Mutational analysis of a minibinder against a DUF1492 domain-containing protein

The largely helical site on this DUF1492 domain-containing protein posed a mixed chemical problem. Its leucines and aromatic rings lay among charged and polar groups, so a binder had to cover nonpolar surface while providing hydrogen-bond partners. All structures, and every gain, loss or lack of effect described here, were computed rather than measured.

Target sequence: MQDDARELLNELKYIPKKIQLLKEDIETTRKSLIKSPTYSDTRVKGGTLYSQEDKFVSIIDTTDYNKQLISELLDRKGEILQILNKLDHLEYLILFTLYCNDLTNDEAMEKLDIRNRNKFFKLKKQATEHLQMIMEREC

Starting 68-residue minibinder: MSEKKRRILKRLVKKYADSDEELDEILVEYVDAVDDDDSDDEEEIEEEARELMKDAYLEYLERQKAAL

Computed backbone of the complex, before any changes:
């Protein structure tokens, strides 16, 4: 059964996407500060205004939290790759190119100079099965 | 470094390379650090380089964390 290995590889594939979204959120927040936050002279009677200082503190806290999430995702990526490092070299490269670099099967075949599609898919299956065995033994 | 070893290492770096220029630079740094022995055994050269390339990628991740 390959469910644990497939979930690990799927997690690896989506880490760069999660990181990119967090980086975009940090950059959007940063640009809002650089565009000279306006201390508007707002005269609202009977209303409660939150301070601009509270807005700046919230932005800083959100940025720090997003940076911490990115750091944790990078740590997790390293952990997953350390598990993959226990595979045979070609098995590692197949899974690395497919899931870490997010290449298609054809792109991975070209990069690794594997011209036989049947050989490639057999090796991919063997690599995933071997990863599953490694994960079961380390529990 | 022999021309044969240099050619083998360049080919291996291409297999680990990504479209990220910083990763490519780290991979080149690790290749340049390979000991200057005169081994002609292609399998030994690749085995040594495999471990260095894996270490280079882990260093790349650490640099990404430090840049946050």
């Amino acid at each position: 059964m390959q469910d644990d290995a497939r979930e690990l590889l799927n997690e690896l594939k989506y880490i760069p996407k999660k990181i990119q979204l967090l980086k975009e959120d940090i950059e959007t927040t940063r640009k809002s500060l650089i565009k000279s936050p306006t201390y508007s002279d707002t005269r609202v009677k009977g209303g409660t205004l939150y301070s601009q200082e509270d807005k700046f503190v919230s932005i800083i806290d959100t940025t720090d939290y997003n940076k911490q999430l990115i750091s944790e995702l990078l740590d997790r990526k390293g952990e997953i790759l350390q598990i993959l490092n226990k595979l045979d070299h070609l098995e590692y490269l197949i899974l690395f190119t497919l899931y870490c670099n997010d290449l298609t099967n054809d792109e991975a075949m070209e990069k690794l100079d594997i011209r036989n599609r049947n050989k490639f898919f057999k090796l991919k299956k063997q690599a995933t099965e071997h990863l599953q065995m490694i994960m079961e033994r380390e529990c | 470094m022999s021309e044969k070893k240099r050619r083998i290492l360049k080919r291996l770096v291409k297999k680990y390379a990504d479209s990220d220029e910083e990763l490519d630079e780290i991979l080149v740094e690790y290749v340049d650090a390979v000991d200057d022995d005169d081994s002609d055994d292609e399998e030994e050269i690749e085995e040594e380089a495999r471990e260095l390339m894996k270490d280079a990628y882990l260093e790349y991740l650490e640099r990404q964390k430090a840049a946050l």

Each variant was made from the current lead, initially the starting design. Residues belong to the binder unless assigned to the target.

Asp18Tyr reduced predicted binding. The loop aspartate had only grazed target Asn101 and Lys111, whereas tyrosine reached target Phe96. However, Lys54 lost contact with target Tyr92, and Tyr57 with target Cys100, suggesting that the added ring disturbed the neighboring packing.

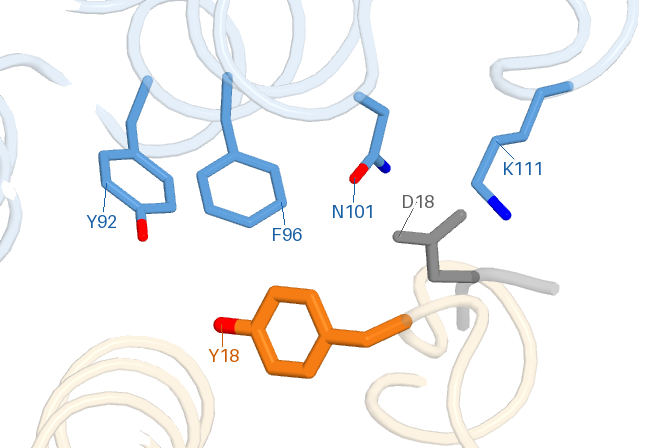
Asp18Tyr, with the old side chain in gray, the new one in orange, and target Tyr92, Phe96, Asn101 and Lys111 in blue. The close-ups each come from a single predicted structure, whose polar contacts are dashed; the text goes by what most predictions agree on, which may be fewer bonds.

Lys15Met left predicted binding essentially unchanged and was not retained. Methionine kept this first-helix position against target Leu112 and added target Leu93, while Tyr16 gained target Phe96. The extra nonpolar contact brought no evident benefit.

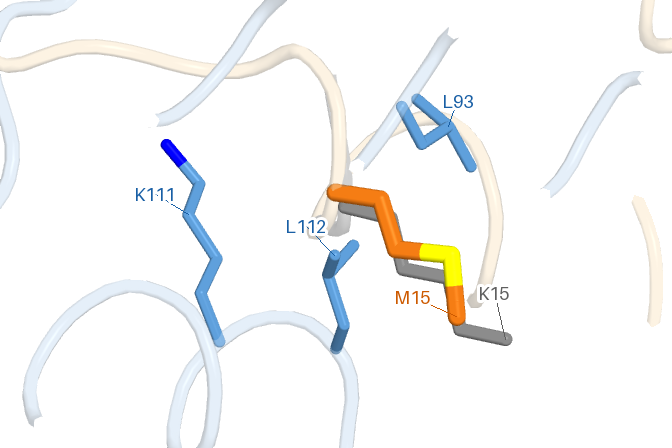
Lys15Met beside target Leu93, Lys111 and Leu112.

Lys15Gln with Gln64Leu was also neutral in silico and was set aside. Gln15 reached the same leucines as methionine had, and position 64 rested against target Leu74 with either side chain.

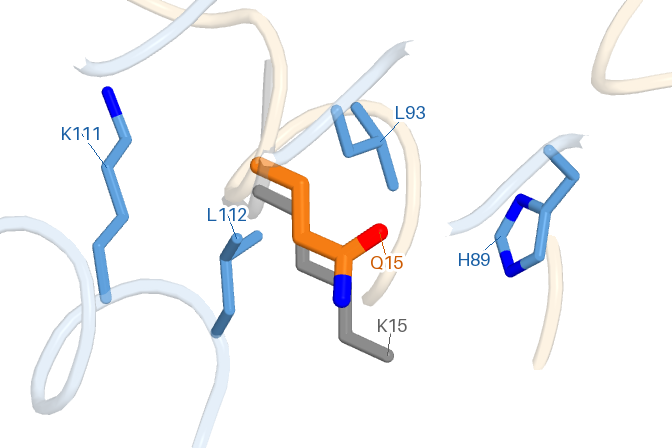
Lys15Gln with target His89, Leu93, Lys111 and Leu112.

Leu58Arg with Leu61Tyr was computed to be strongly unfavorable. In the third helix, Leu58 had lain lightly against target Gly78 and Gln82, and Leu61 against target Lys77. The variant could not be placed reliably on the target, leaving its contacts unknown.

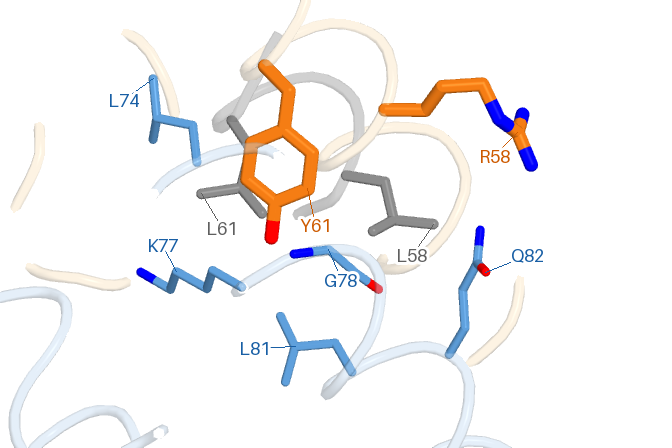
Leu58Arg and Leu61Tyr with target Leu74, Lys77, Gly78, Leu81 and Gln82.

Leu58Asn alone sharply reduced predicted binding, and no dependable complex emerged. Leu58 thus appeared to matter despite its light contact. It may shield the surface left open by target Gly78 or stabilize its own helix, roles to which asparagine is poorly suited.

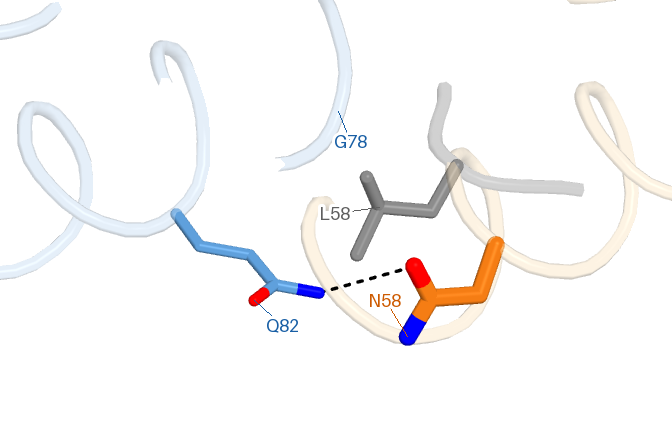
Leu58Asn with target Gly78 and Gln82.

Together, Arg50Lys, Glu51Thr and Lys54Asn improved predicted binding, and this variant became the current lead. Arg50 had hydrogen-bonded to target His89, whereas Lys50 bonded to the backbone of target Asn85 and Leu87 and lay against target His89 and Tyr92. Position 54 exchanged a hydrogen bond to the target Asn85 backbone for bonds to the target's Leu81 backbone and Tyr92. Position 51 had no persistent contact in either form. Elsewhere, Tyr16 gained target Phe96 and Glu46 gained target His89. Better-matched hydrogen bonding plausibly contributed, although no mutation was isolated.

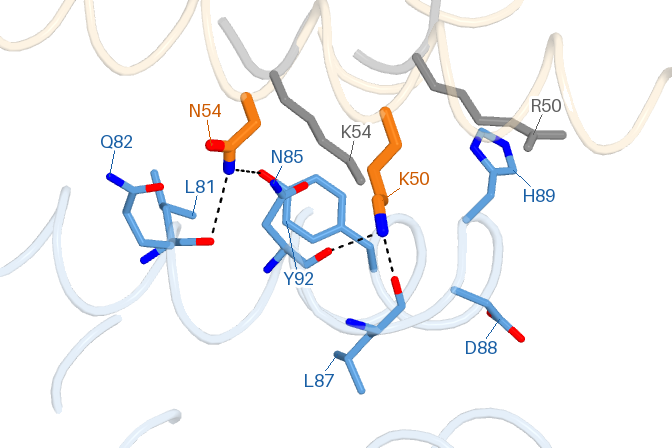
Arg50Lys and Lys54Asn among target Leu81, Asn85, Leu87, His89 and Tyr92.

The variant carrying Asp18Thr, Glu46Asn and Asn54Ser greatly underperformed in silico. The replaced residues had contacted target Asn101, His89 and Tyr92, respectively, and no reliable binding geometry remained. Serine may have been too short to reproduce the Asn54 hydrogen bonds, but the other mutations could equally have been responsible.

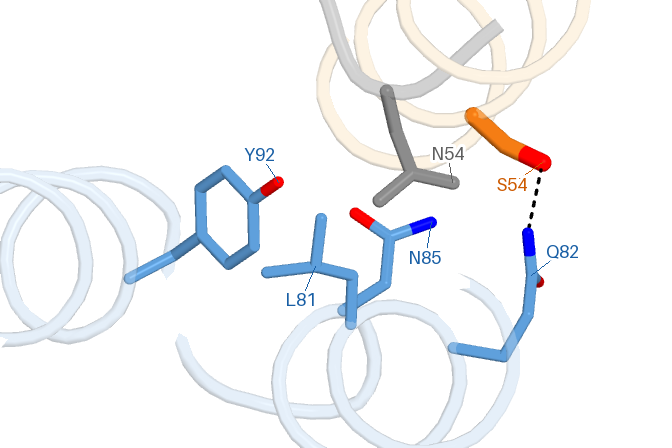
Asn54Ser with target Leu81, Gln82, Asn85 and Tyr92.

Glu48Arg was computed to be favorable and was carried forward. Neither side chain made sustained contact with the target, but Glu43 gained a hydrogen bond to target His89. Reversing a charge in this acidic stretch may have eased repulsion within the binder and helped position its neighbors.

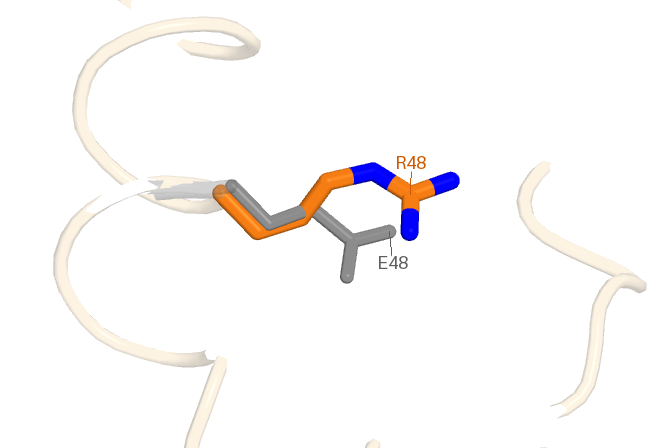
Glu48Arg, with no target residue near enough to be drawn.

Combining Lys14Ala, Glu46Gly and Glu62Arg left predicted binding about the same, so the current lead stood. Position 14 remained marginal to target Lys111, and Glu47 met target His89 as Gly46 largely withdrew from it. Arg62 removed a like-charge pairing with target Asp75 but found no lasting partner. Opposing effects may have cancelled.

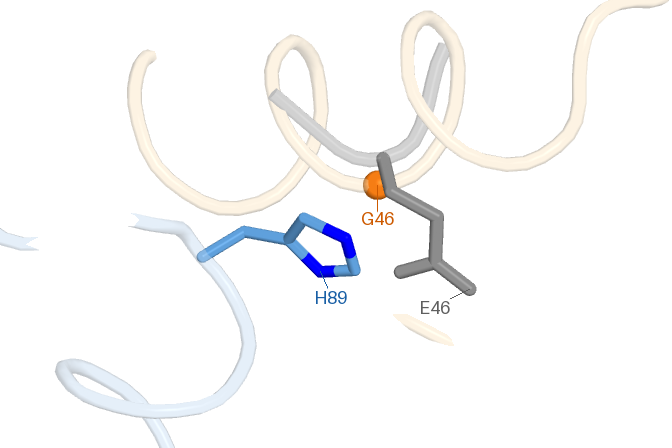
Glu46Gly near target His89.

Predicted binding was greatly reduced by Lys15Gln, Tyr16Phe and Asn54Lys together. Position 15 lost its backbone hydrogen bond to target Lys111, and Phe16 kept target Phe96 but lost target Tyr92, Leu93 and Asn101. Positions 50 and 54 also parted from target Tyr92, so the loss of partners around that ring offered a likely explanation.

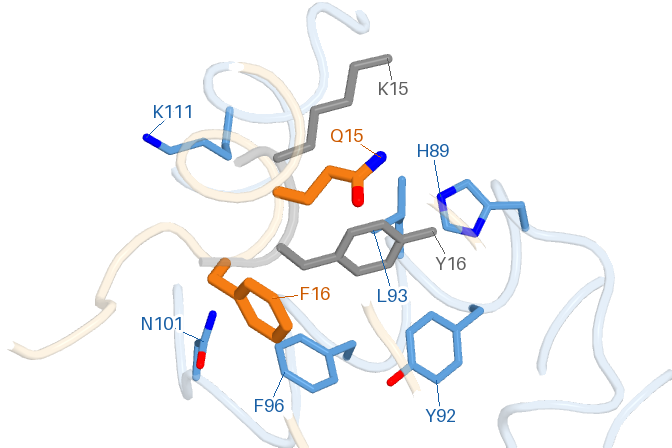
Tyr16Phe and Lys15Gln with target Tyr92, Leu93, Phe96, Asn101 and Lys111.

Glu46Asp, Tyr57Leu and Leu68Tyr were jointly computed to be highly unfavorable. Tyr57 had hydrogen-bonded to target Lys77 and fitted against target Leu81, Phe96 and Cys100, a dual role that leucine cannot fill. Glu46 had touched target His89, and Leu68 target Ile70 and Ser71. With no trustworthy model of the new complex, the cause remained unresolved.

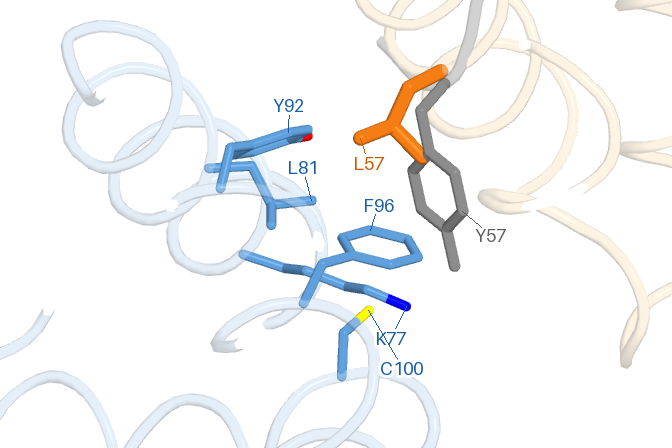
Tyr57Leu with target Lys77, Leu81, Tyr92, Phe96 and Cys100.

Lys4Arg with Asp18Asn outperformed the current lead in silico and replaced it. Position 4 still had no stable target contact, and position 18 still only brushed target Asn101. Asn54 gained contact with target Leu81, while the Lys15 backbone lost its bond to target Lys111. These small shifts did not clearly explain the improvement.

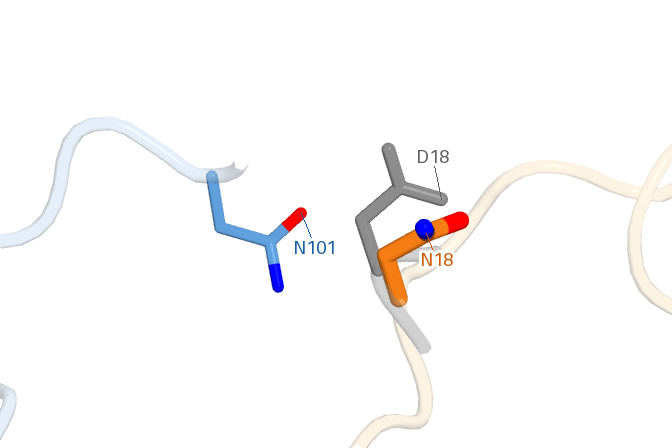
Asp18Asn near target Asn101.

Lys15Trp, Tyr16Phe and Tyr57Leu in combination reduced predicted binding. Tryptophan merely preserved the contact with target Leu93. Phe16 again lost target Tyr92 and Leu93, and Leu57 lost target Lys77 and Cys100, consistent with a role for the tyrosine hydroxyls. The Ala17 backbone bond to target Lys111 also disappeared, and Glu43 and Glu47 approached the like-charged target Asp88.

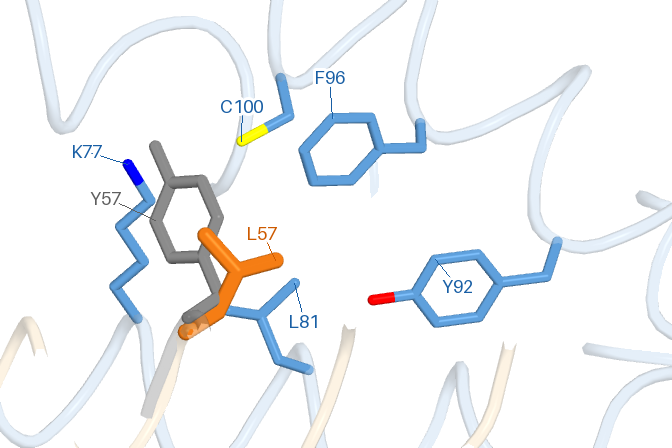
Tyr57Leu among target Lys77, Leu81, Tyr92, Phe96 and Cys100.

The Ala17Glu, Thr51Asn and Met53Leu variant underperformed in silico. Position 17 kept its backbone bond to target Lys111, and position 53 stayed against target Phe96. New hydrogen bonds joined Asn51 to target Asn85 and the Lys15 backbone to target Lys111, while Asn54 lost target Leu81. The added bonds were evidently not enough, and the contacts gave no clear cause for the decline.

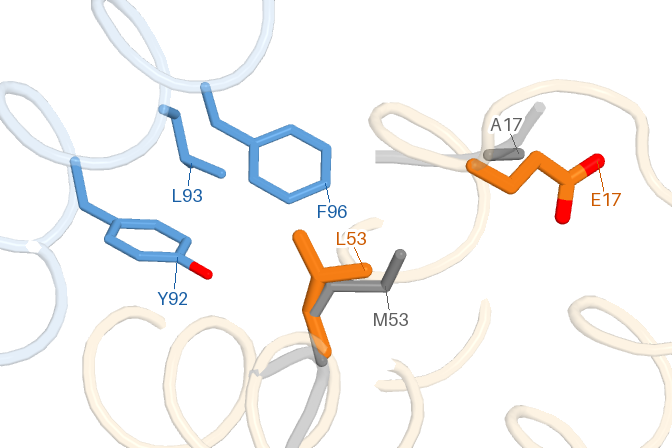
Met53Leu and Ala17Glu with target Tyr92, Leu93 and Phe96.

On its own, Glu46His greatly reduced predicted binding. Both side chains lay against target His89. Lys15 lost target Leu93 and Asn54 lost target Leu81, although Glu47 gained a bond to target His89 and Met53 reached target Leu93. The ring may have shifted the binder, since losing the acid had been tolerated in the variant containing Gly46.

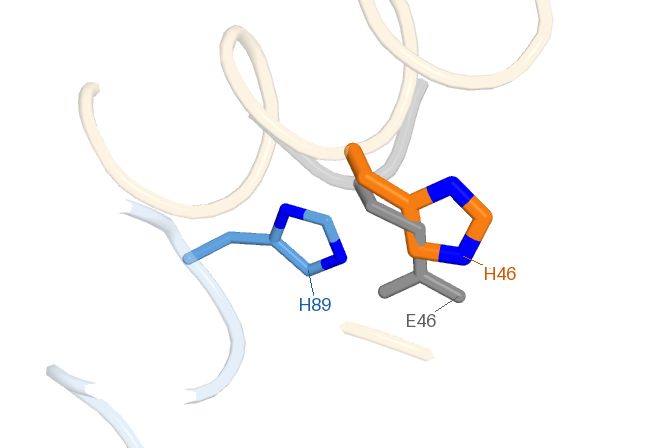
Glu46His beside target His89.

Lys15Arg with Lys50Ser and Leu58Val was computed to be strongly unfavorable. Arg15 added target Leu112, but the short Ser50 retained only target His89 and lost both bonds to the target backbone. Val58 retreated from target Gly78 and Gln82, and the hydrogen bonds of Ala17 and Glu43 also disappeared. Insufficient reach at positions 50 and 58 was a plausible cause.

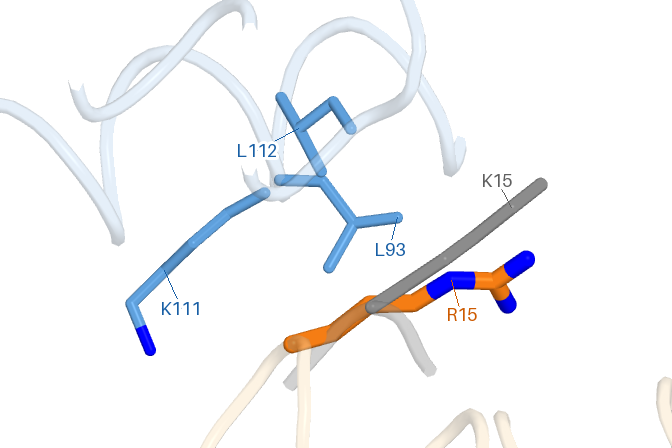
Lys15Arg with target Leu93, Lys111 and Leu112.

With Glu46Leu, Asn54Val and Leu61Trp, predicted binding fell steeply. Leu46 still met target His89, and Val54 kept its neighbors but could not hydrogen-bond to target Tyr92. Trp61 spread beyond target Lys77 to target Leu74, Gly78, Leu81 and Cys100, while Tyr57 lost target Lys77 and Leu81. The bulky indole may have gained its contacts by displacing Tyr57.

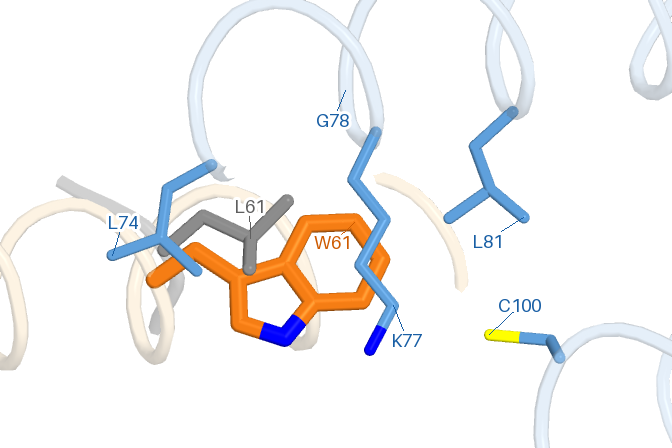
Leu61Trp with target Leu74, Lys77, Gly78, Leu81 and Cys100.

The best design carried Lys4Arg, Asp18Asn, Glu48Arg, Arg50Lys, Glu51Thr and Lys54Asn. It far outperformed the starting design in silico, and its interface was modelled with confidence.

Final sequence: MSERKRRILKRLVKKYANSDEELDEILVEYVDAVDDDDSDDEEEIEERAKTLMNDAYLEYLERQKAAL

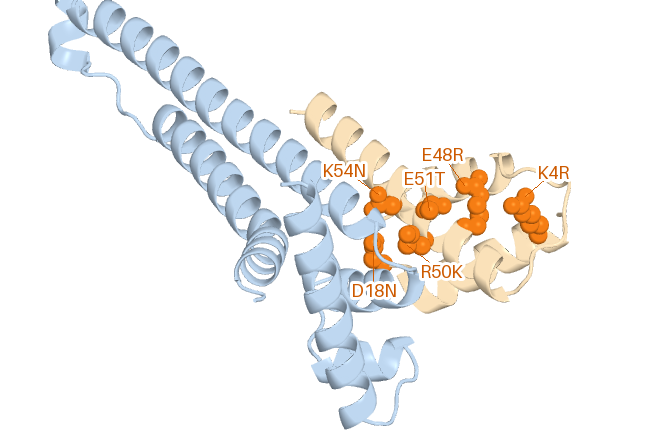
The final complex, with the target in pale blue, the binder in pale orange and side chains that differ from the start as orange spheres.

Overall, the predictions favored a binder that covered target Leu81, Tyr92, Leu93 and Phe96 while satisfying nearby polar groups. Tyr16, Met53 and Tyr57 supplied the cover, a long donor at Lys50 reached the target backbone, and a compact amide at Asn54 bonded to target Tyr92. Leucines at 58 and 61 lined the target helix, and glutamates at 43 and 46 flanked target His89. Most of these preferences were inferred from combined mutations, although arginine at 48 was favorable by itself from outside the interface. The predictions argued against tyrosine at 18, histidine at 46 and asparagine at 58 and, less directly, against replacing Tyr16, Asn54 or Tyr57, shortening Lys50 or enlarging Leu61.